Designing a minibinder against a Peptidase M15A C-terminal domain-containing protein

The target, a bacterial Peptidase M15A C-terminal domain-containing protein: MKHISKWIVLPFFLLFSCYSKAEAVDLSKLYEVHRDFDYSDLVIEVQGFKVPTLAAFRGWVLMNKKQADIQEGYQYFLDRGVKEGIPLHLVLLQGTDWRLSNTTVFNLPDKKNWDNMVRTLLFIQQHVMPKTGLLIPVSGDRSKEYNQHAGGAPRSSHLDFCALDLVPTRNISRAELHNILNSIYNSVGQKNNMGLGLYSGVRFHIDTCGYRSW

The starting minibinder: MELERFTREELIDLIAYLIYQSEVPGAFDPDEMKEMEELKVFYRKLLKDELTDEEDERAHEIINRVMNK

Folding the sequences together gives this model.
């Protein structure tokens, strides 16, 4: 159990140093455990979305006895070139809709689907984040139950660990964000099977499970 | 029966998660929600290294009940 905190803290601390030039929101609680005596140790708000901190995730791992599975999953991603820019615990977040209480907050999907998220994360690292800056997941893998309650499509790529809903961390207008994402979609989207969903505000969907947009 | 025991660092992490989960509607019944309010107090005391032995036992009882639910 103690190994979870050491394992998570060390890699994320080094990677956070690489992103120290990003601004607007203090994101350190997504990469390091902070102990500040208030709710901000558990939840931070990014673009109006309340996402759990690393501290909250470590508790979930302990509560559900997922230490070995999470260690294996993180190592699998790191071994395949996924960098630690995106806070990886949020890749496991089902969503931020607290009204879906029948489901767990995080979900580690079947190992057969891990390569889908490796591909999507590598695509985001290589082609998206260089233009948008750091992106924070607000939804990753969804159980069928969560997806139904969230109003998701029956064949959503979130069911196959292929998709992320993301928000930017810098202060970017919706118009500028959409111009960037559409440019990526039109230039490298087809050869990468990029799915692109543009929503209200600055939340958007990326997957690599089929070239399409909406 | 026998309670699974956790270190101070593990208790902090477990309580943090339970407090976060308590914000999910329907995650806990009304009696459990009262226990989550107890855990918030224990969380602050753990961070200050002020948790009493009796409070430590109570925190373990709550966490074990939820974990084995």
């Amino acid at each position: 159990m103690k190994h979870i905190s050491k394992w998570i803290v060390l890699p994320f601390f080094l990677l956070f140093s690489c992103y120290s030039k990003a601004e607007a929101v203090d994101l350190s609680k997504l990469y390091e455990v902070h102990r500040d005596f208030d709710y901000s140790d558990l939840v931070i708000e990014v673009q109006g979305f309340k996402v759990p901190t690393l501290a909250a995730f470590r508790g979930w791992v302990l509560m559900n006895k997922k230490q070995a599975d999470i260690q294996e999953g993180y190592q699998y991603f790191l071994d395949r070139g996924v960098k630690e820019g995106i806070p990886l615990h949020l890749v496991l977040l089902q969503g931020t809709d607290w009204r879906l209480s029948n489901t767990t907050v995080f979900n580690l999907p079947d190992k057969k689907n891990w390569d889908n998220m490796v591909r999507t994360l590598l695509f985001i690292q290589q082609h998206v984040m260089p233009k948008t800056g750091l992106l924070i997941p607000v939804s990753g893998d969804r159980s069928k139950e969560y997806n139904q309650h969230a109003g998701g499509a029956p064949r959503s790529s979130h069911l196959d660990f292929c998709a992320l809903d993301l928000v930017p961390t810098r202060n970017i207008s919706r118009a500028e964000l959409h111009n960037i994402l559409n440019s990526i979609y039109n230039s490298v989207g087809q050869k990468n099977n990029m799915g692109l969903g543009l929503y209200s505000g600055v939340r958007f969907h990326i997957d690599t499970c089929g070239y399409r947009s909406w | 029966m026998e309670l699974e025991r956790f270190t101070r660092e593990e208790l902090i992490d477990l309580i943090a998660y339970l407090i976060y989960q308590s914000e999910v509607p329907g995650a806990f019944d009304p009696d459990e929600m009262k226990e989550m309010e107890e855990l918030k107090v224990f969380y602050r005391k753990l961070l200050k290294d002020e948790l009493t032995d009796e409070e430590d036992e109570r925190a373990h009882e709550i966490i074990n009940r939820v974990m084995n639910k």

Every structure and every change in binding here is a prediction, not a measurement.

1. How does binding change when the binder's glutamate 10 goes to glycine, aspartate 13 to methionine, tyrosine 17 to leucine and tyrosine 20 to histidine? Result: Predicted binding erodes badly. All four sit in the binder's first helix. Originally, Glu10 rests on target Leu62, Asp13 forms a salt bridge with target Arg58, Tyr17 covers target Gly59, Trp60 and Met63, and Tyr20 meets target Val43, Pro52, Trp98 and Val105. The variant cannot be placed reliably on the target. Giving up a charge pair and two tyrosines is a plausible cause, though no single mutation can be blamed. The starting design remains the running best.

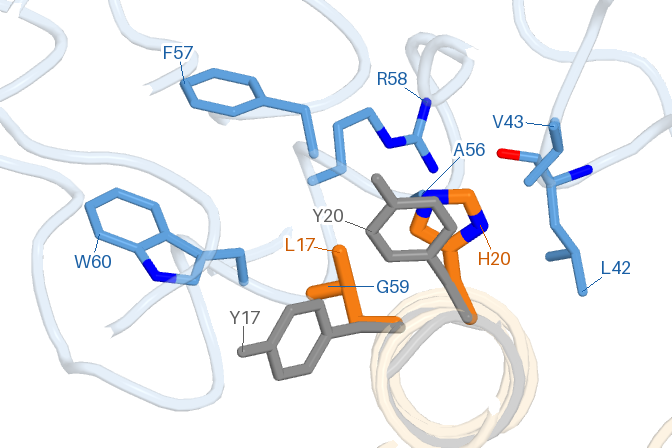
Tyrosine 20 to histidine and tyrosine 17 to leucine, laid onto the earlier pose near target Val43, Gly59 and Trp60, with old side chains gray, new ones orange and target residues blue. Here and below, any dashes link polar atoms that lie close in one sampled model; a bond that most other predictions lack is treated as absent in the text.

2. Leucine 14 to methionine: good idea or bad idea for binding? Result: Good idea, as predicted affinity rises. Both side chains reach from the first helix to target Leu62 and Met63, and the binder's Val66 now touches Met63 too. Methionine is unbranched and flexible, so it may settle more comfortably on this hydrophobic patch. This variant becomes the running best.

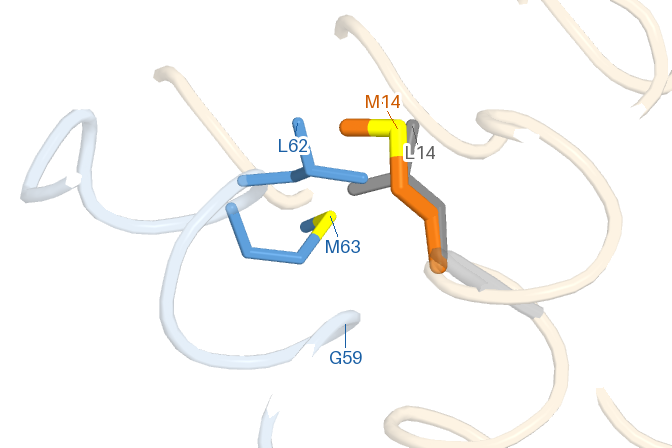
Leucine 14 to methionine, beside target Gly59, Leu62 and Met63.

3. Does combining tyrosine 17 to isoleucine, tyrosine 20 to phenylalanine, lysine 40 to tryptophan and arginine 44 to tryptophan improve binding? Result: No, it makes predicted binding far worse. The binder's Ile17 keeps the same neighbors, but its Phe20 loses target Pro52 and Ala56. In the binder's second helix, Lys40 and Arg44 both hydrogen bond to target Tyr39. Neither replacement does: Trp40 finds no lasting partner, and Trp44 lies against target Phe37 and Asp38. New contacts elsewhere apparently fail to compensate. The four effects cannot be separated, and none of the mutations is kept.

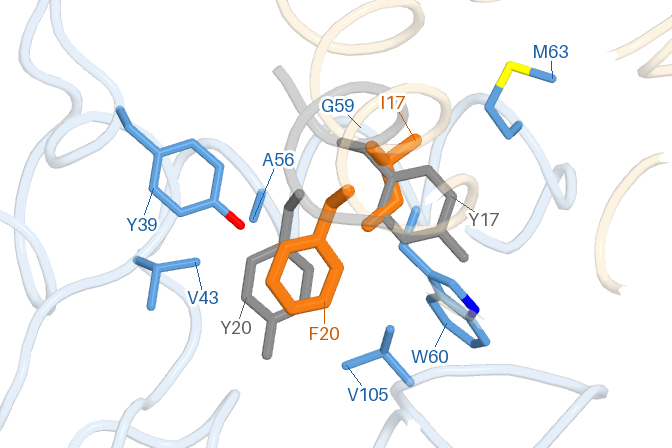
Tyrosine 20 to phenylalanine and tyrosine 17 to isoleucine, near target Val43, Ala56, Trp60, Met63 and Val105.

4. Does alanine 16 to isoleucine make the binder stickier? Result: Yes, it is predicted to be stickier. Alanine at this first-helix position only grazes target Leu42, whereas isoleucine nestles against target Asp41, Leu42, Ala55 and Ala56. The larger hydrophobic side chain probably fills space that alanine leaves empty. The binder also shifts: its Asp13 gains target Ala55, its Tyr20 leaves target Ala56, and its Glu4 loses a salt bridge with target Lys65. Ile16 joins Met14 in the running best.

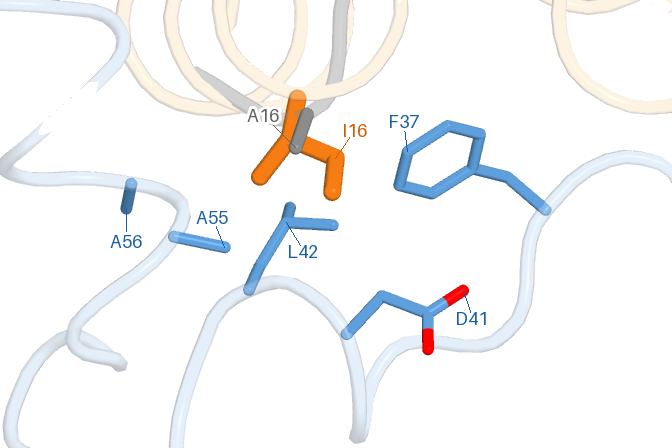
Alanine 16 to isoleucine, among target Phe37, Asp41, Leu42, Ala55 and Ala56.

5. What does leucine 18 to methionine do to binding? Result: It leaves predicted binding about as it is. Either residue leans from the first helix onto target Met63, so one hydrophobic contact seems simply to replace another. The running best keeps Leu18.

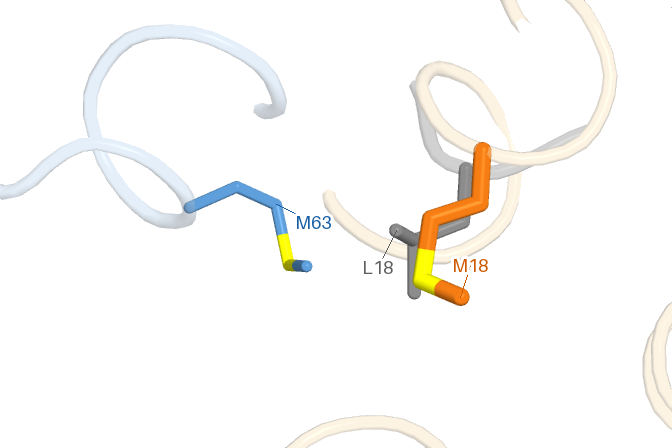
Leucine 18 to methionine, next to target Met63.

6. Is leucine 18 to valine a good or a bad idea? Result: Neither, really, as computed binding holds steady. The shorter valine still reaches target Met63. Elsewhere, binder Glu4 regains its salt bridge with target Lys65, while binder Asp13 loses target Ala55. The position appears tolerant of different hydrophobic shapes, and Leu18 stays.

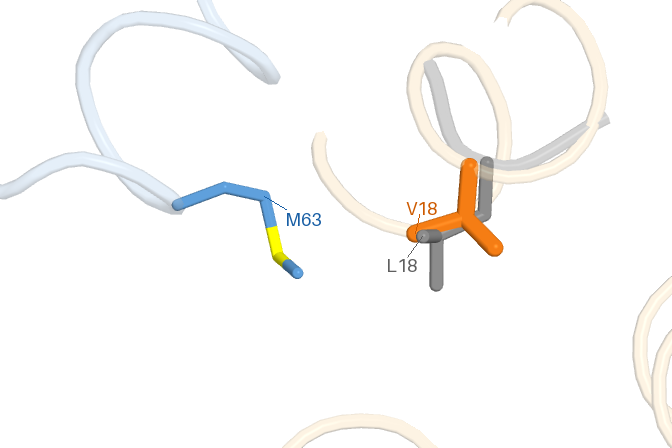
Leucine 18 to valine beside target Met63, with the old binder laid onto the new pose.

7. Does lysine 40 to glutamine improve binding? Result: No, the prediction is roughly neutral. In the running best, this second-helix lysine lies against target Phe37. Glutamine makes no consistent contact, while binder Tyr17 picks up target Ala56. The lysine's contact and charge may therefore be worth little in this pose. The mutation is not carried forward.

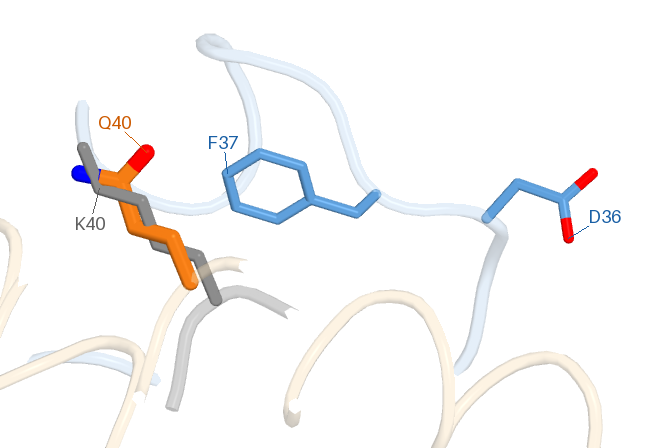
Lysine 40 to glutamine, near target Asp36 and Phe37.

8. Is the binder stickier with glutamate 10 to isoleucine? Result: No, it is predicted to be less sticky. Both residues sit against target Leu62, so the contacts do not explain the loss. A hydrophobic neighbor is evidently no guarantee that a more hydrophobic side chain will help. The running best keeps Glu10 in its first helix.

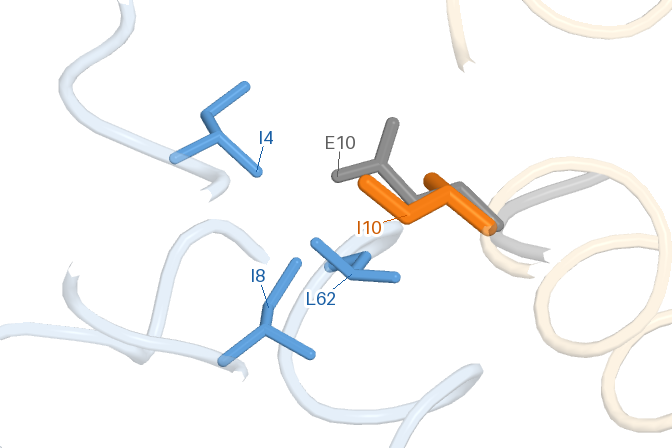
Glutamate 10 to isoleucine near target Ile4, Ile8 and Leu62, with the old binder laid onto the new pose.

9. How does binding respond to isoleucine 16 to leucine, glutamate 23 to methionine, alanine 27 to asparagine and arginine 44 to glutamate together? Result: Predicted binding weakens. Binder Leu16 touches target Phe37 and Asp41 but gives up Leu42, Ala55 and Ala56. Further along the first helix, Met23 keeps target Trp98 but loses target Tyr39 and the salt bridge to Arg99. Binder Glu44 lacks the arginine's hydrogen bond to the backbone of target Asp36, and Asn27, in a binder loop, merely brushes target Ser101 and Asn102. Any of these losses could contribute, and the running best stands.

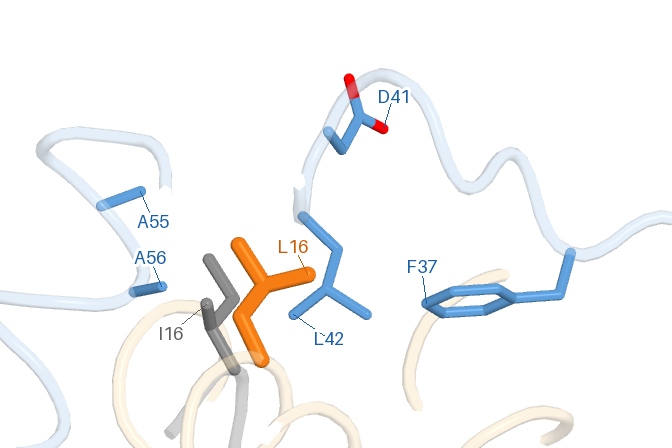
Isoleucine 16 to leucine, among target Phe37, Asp41, Leu42, Ala55 and Ala56.

10. Tyrosine 43 to tryptophan: good idea or bad? Result: Neither, since modelled binding hardly moves. From the second helix, tyrosine contacts target Phe37 and Asp41 and hydrogen bonds to the latter. Tryptophan adds target Asp38 and Leu42 but drops that bond, and binder Glu23 loses target Trp98. The gains and losses may cancel. Tyr43 stays in the running best.

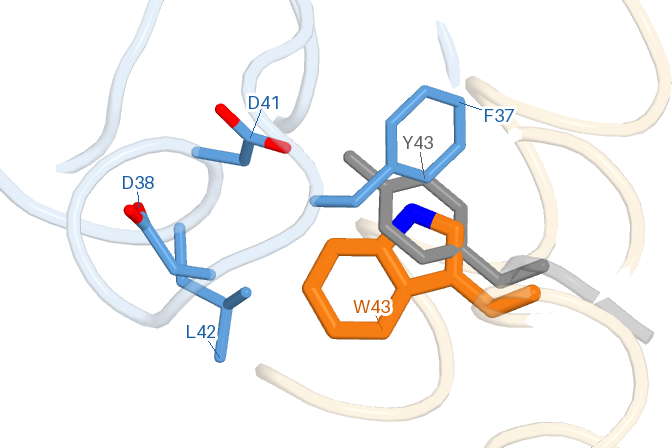
Tyrosine 43 to tryptophan, beside target Phe37, Asp38, Asp41 and Leu42.

11. Does glutamate 23 to aspartate improve binding? Result: No, it is computed to be about neutral. The shorter acid still meets target Trp98 but loses target Tyr39 and the salt bridge with Arg99. Binder Tyr17 gains target Ala56, and binder Tyr20 loses target Leu42. The salt bridge looks dispensable, perhaps because water competes well for both charges. The running best is unchanged.

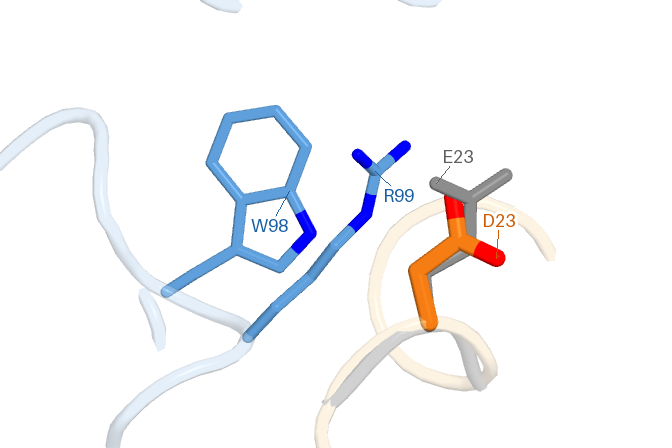
Glutamate 23 to aspartate near target Trp98 and Arg99, with the old binder laid onto the new pose.

12. Does isoleucine 16 to glutamine make the binder stickier? Result: No, it is expected to be less sticky. Of isoleucine's partners, glutamine retains only target Leu42. Binder Tyr43 switches its hydrogen bond from target Asp41 to the backbone of Asp36, and binder Asp13 and Glu23 lose target Ala55 and Trp98, respectively. A polar amide probably suits this largely hydrophobic spot less well than compact isoleucine. The running best keeps Ile16.

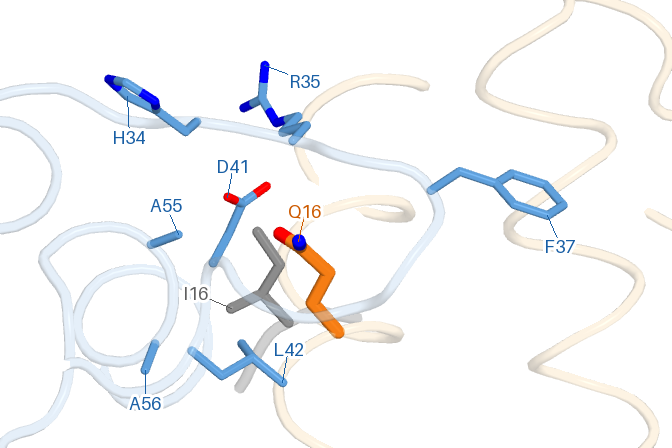
Isoleucine 16 to glutamine, near target Phe37, Asp41, Leu42, Ala55 and Ala56.

13. How does glycine 26 to alanine change binding? Result: Predicted binding stays much the same. This loop glycine only skims target Asn102, and alanine has no stable contact, so there seems to be little to gain or lose. Glycine remains.

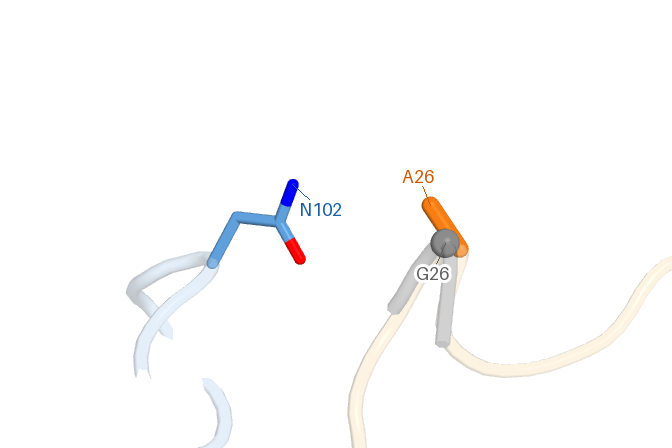
Glycine 26 to alanine, near target Asn102.

14. Isoleucine 19 to leucine, valine 24 to phenylalanine, leucine 47 to lysine and lysine 48 to arginine: a good or a bad combination? Result: A good one, as predicted affinity rises. In the binder's first helix, Leu19 keeps target Phe37 and adds Leu42. In the following loop, Phe24 keeps target Trp98 and trades Asn102 for Asp97. In the second helix, Lys47 just grazes target Asp41, and position 48 still has no regular partner. Binder Tyr17 also gains target Ala56 and Val105, and binder Glu4 pairs with target Lys65, though binder Asp13 loses target Ala55. An aromatic ring against the tryptophan and closer packing at position 19 are plausible reasons, but neither is tested alone. All four mutations enter the running best.

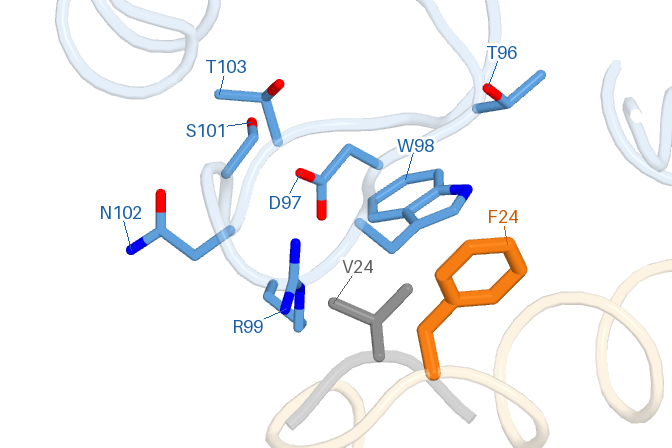
Valine 24 to phenylalanine, beside target Asp97, Trp98, Arg99 and Asn102.

15. Does tyrosine 43 to leucine improve binding? Result: No, its predicted effect is roughly neutral. Leucine keeps target Phe37 but loses Asp41 and the hydrogen bond, and binder Ile16 slips off target Leu42. Since tryptophan is also tolerated here, that bond appears optional. The running best retains Tyr43.

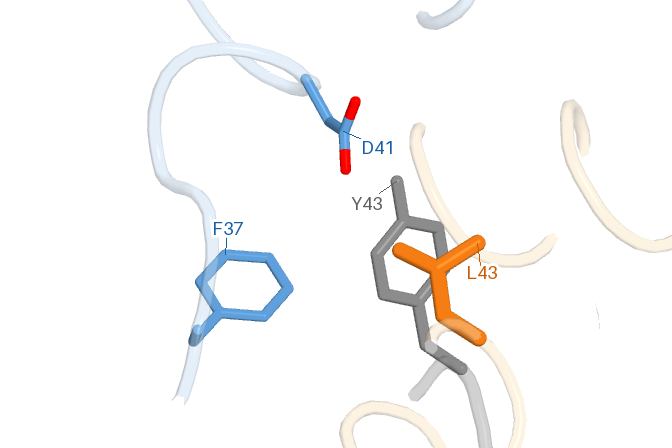
Tyrosine 43 to leucine, next to target Phe37 and Asp41.

The overall best is variant 14, which has a confidently modelled interface and is predicted to bind far better than the start. It carries leucine 14 to methionine, alanine 16 to isoleucine, isoleucine 19 to leucine, valine 24 to phenylalanine, leucine 47 to lysine and lysine 48 to arginine.

Its sequence: MELERFTREELIDMIIYLLYQSEFPGAFDPDEMKEMEELKVFYRKLKRDELTDEEDERAHEIINRVMNK

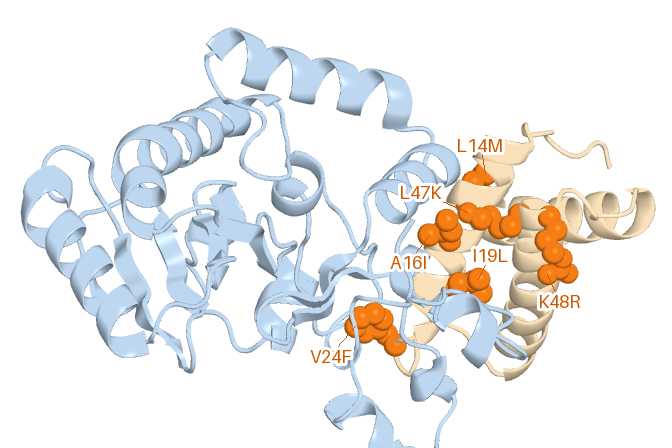
The whole final complex, with the target pale blue, the binder pale orange and side chains that differ from the start as orange spheres.

So what does this target want? The predictions favor a first helix that lays hydrophobic side chains along it. The clearest preferences are methionine at binder position 14, against target Leu62 and Met63, and isoleucine at 16, against target Leu42, Ala55 and Ala56. They also favor keeping the binder's Asp13 opposite target Arg58, Tyr17 over target Gly59 and Trp60, and Tyr20 by target Val43 and Pro52, and adding Leu19 by target Phe37 and Phe24 on target Trp98. That evidence, however, comes only from grouped mutations.

Binder position 18 accepts leucine, methionine or valine, and 43 accepts tyrosine, tryptophan or leucine, while the single changes at 23, 26 and 40 matter little. The predictions argue against a tiny or polar residue at 16, isoleucine at 10, and combinations that replace both Tyr17 and Tyr20.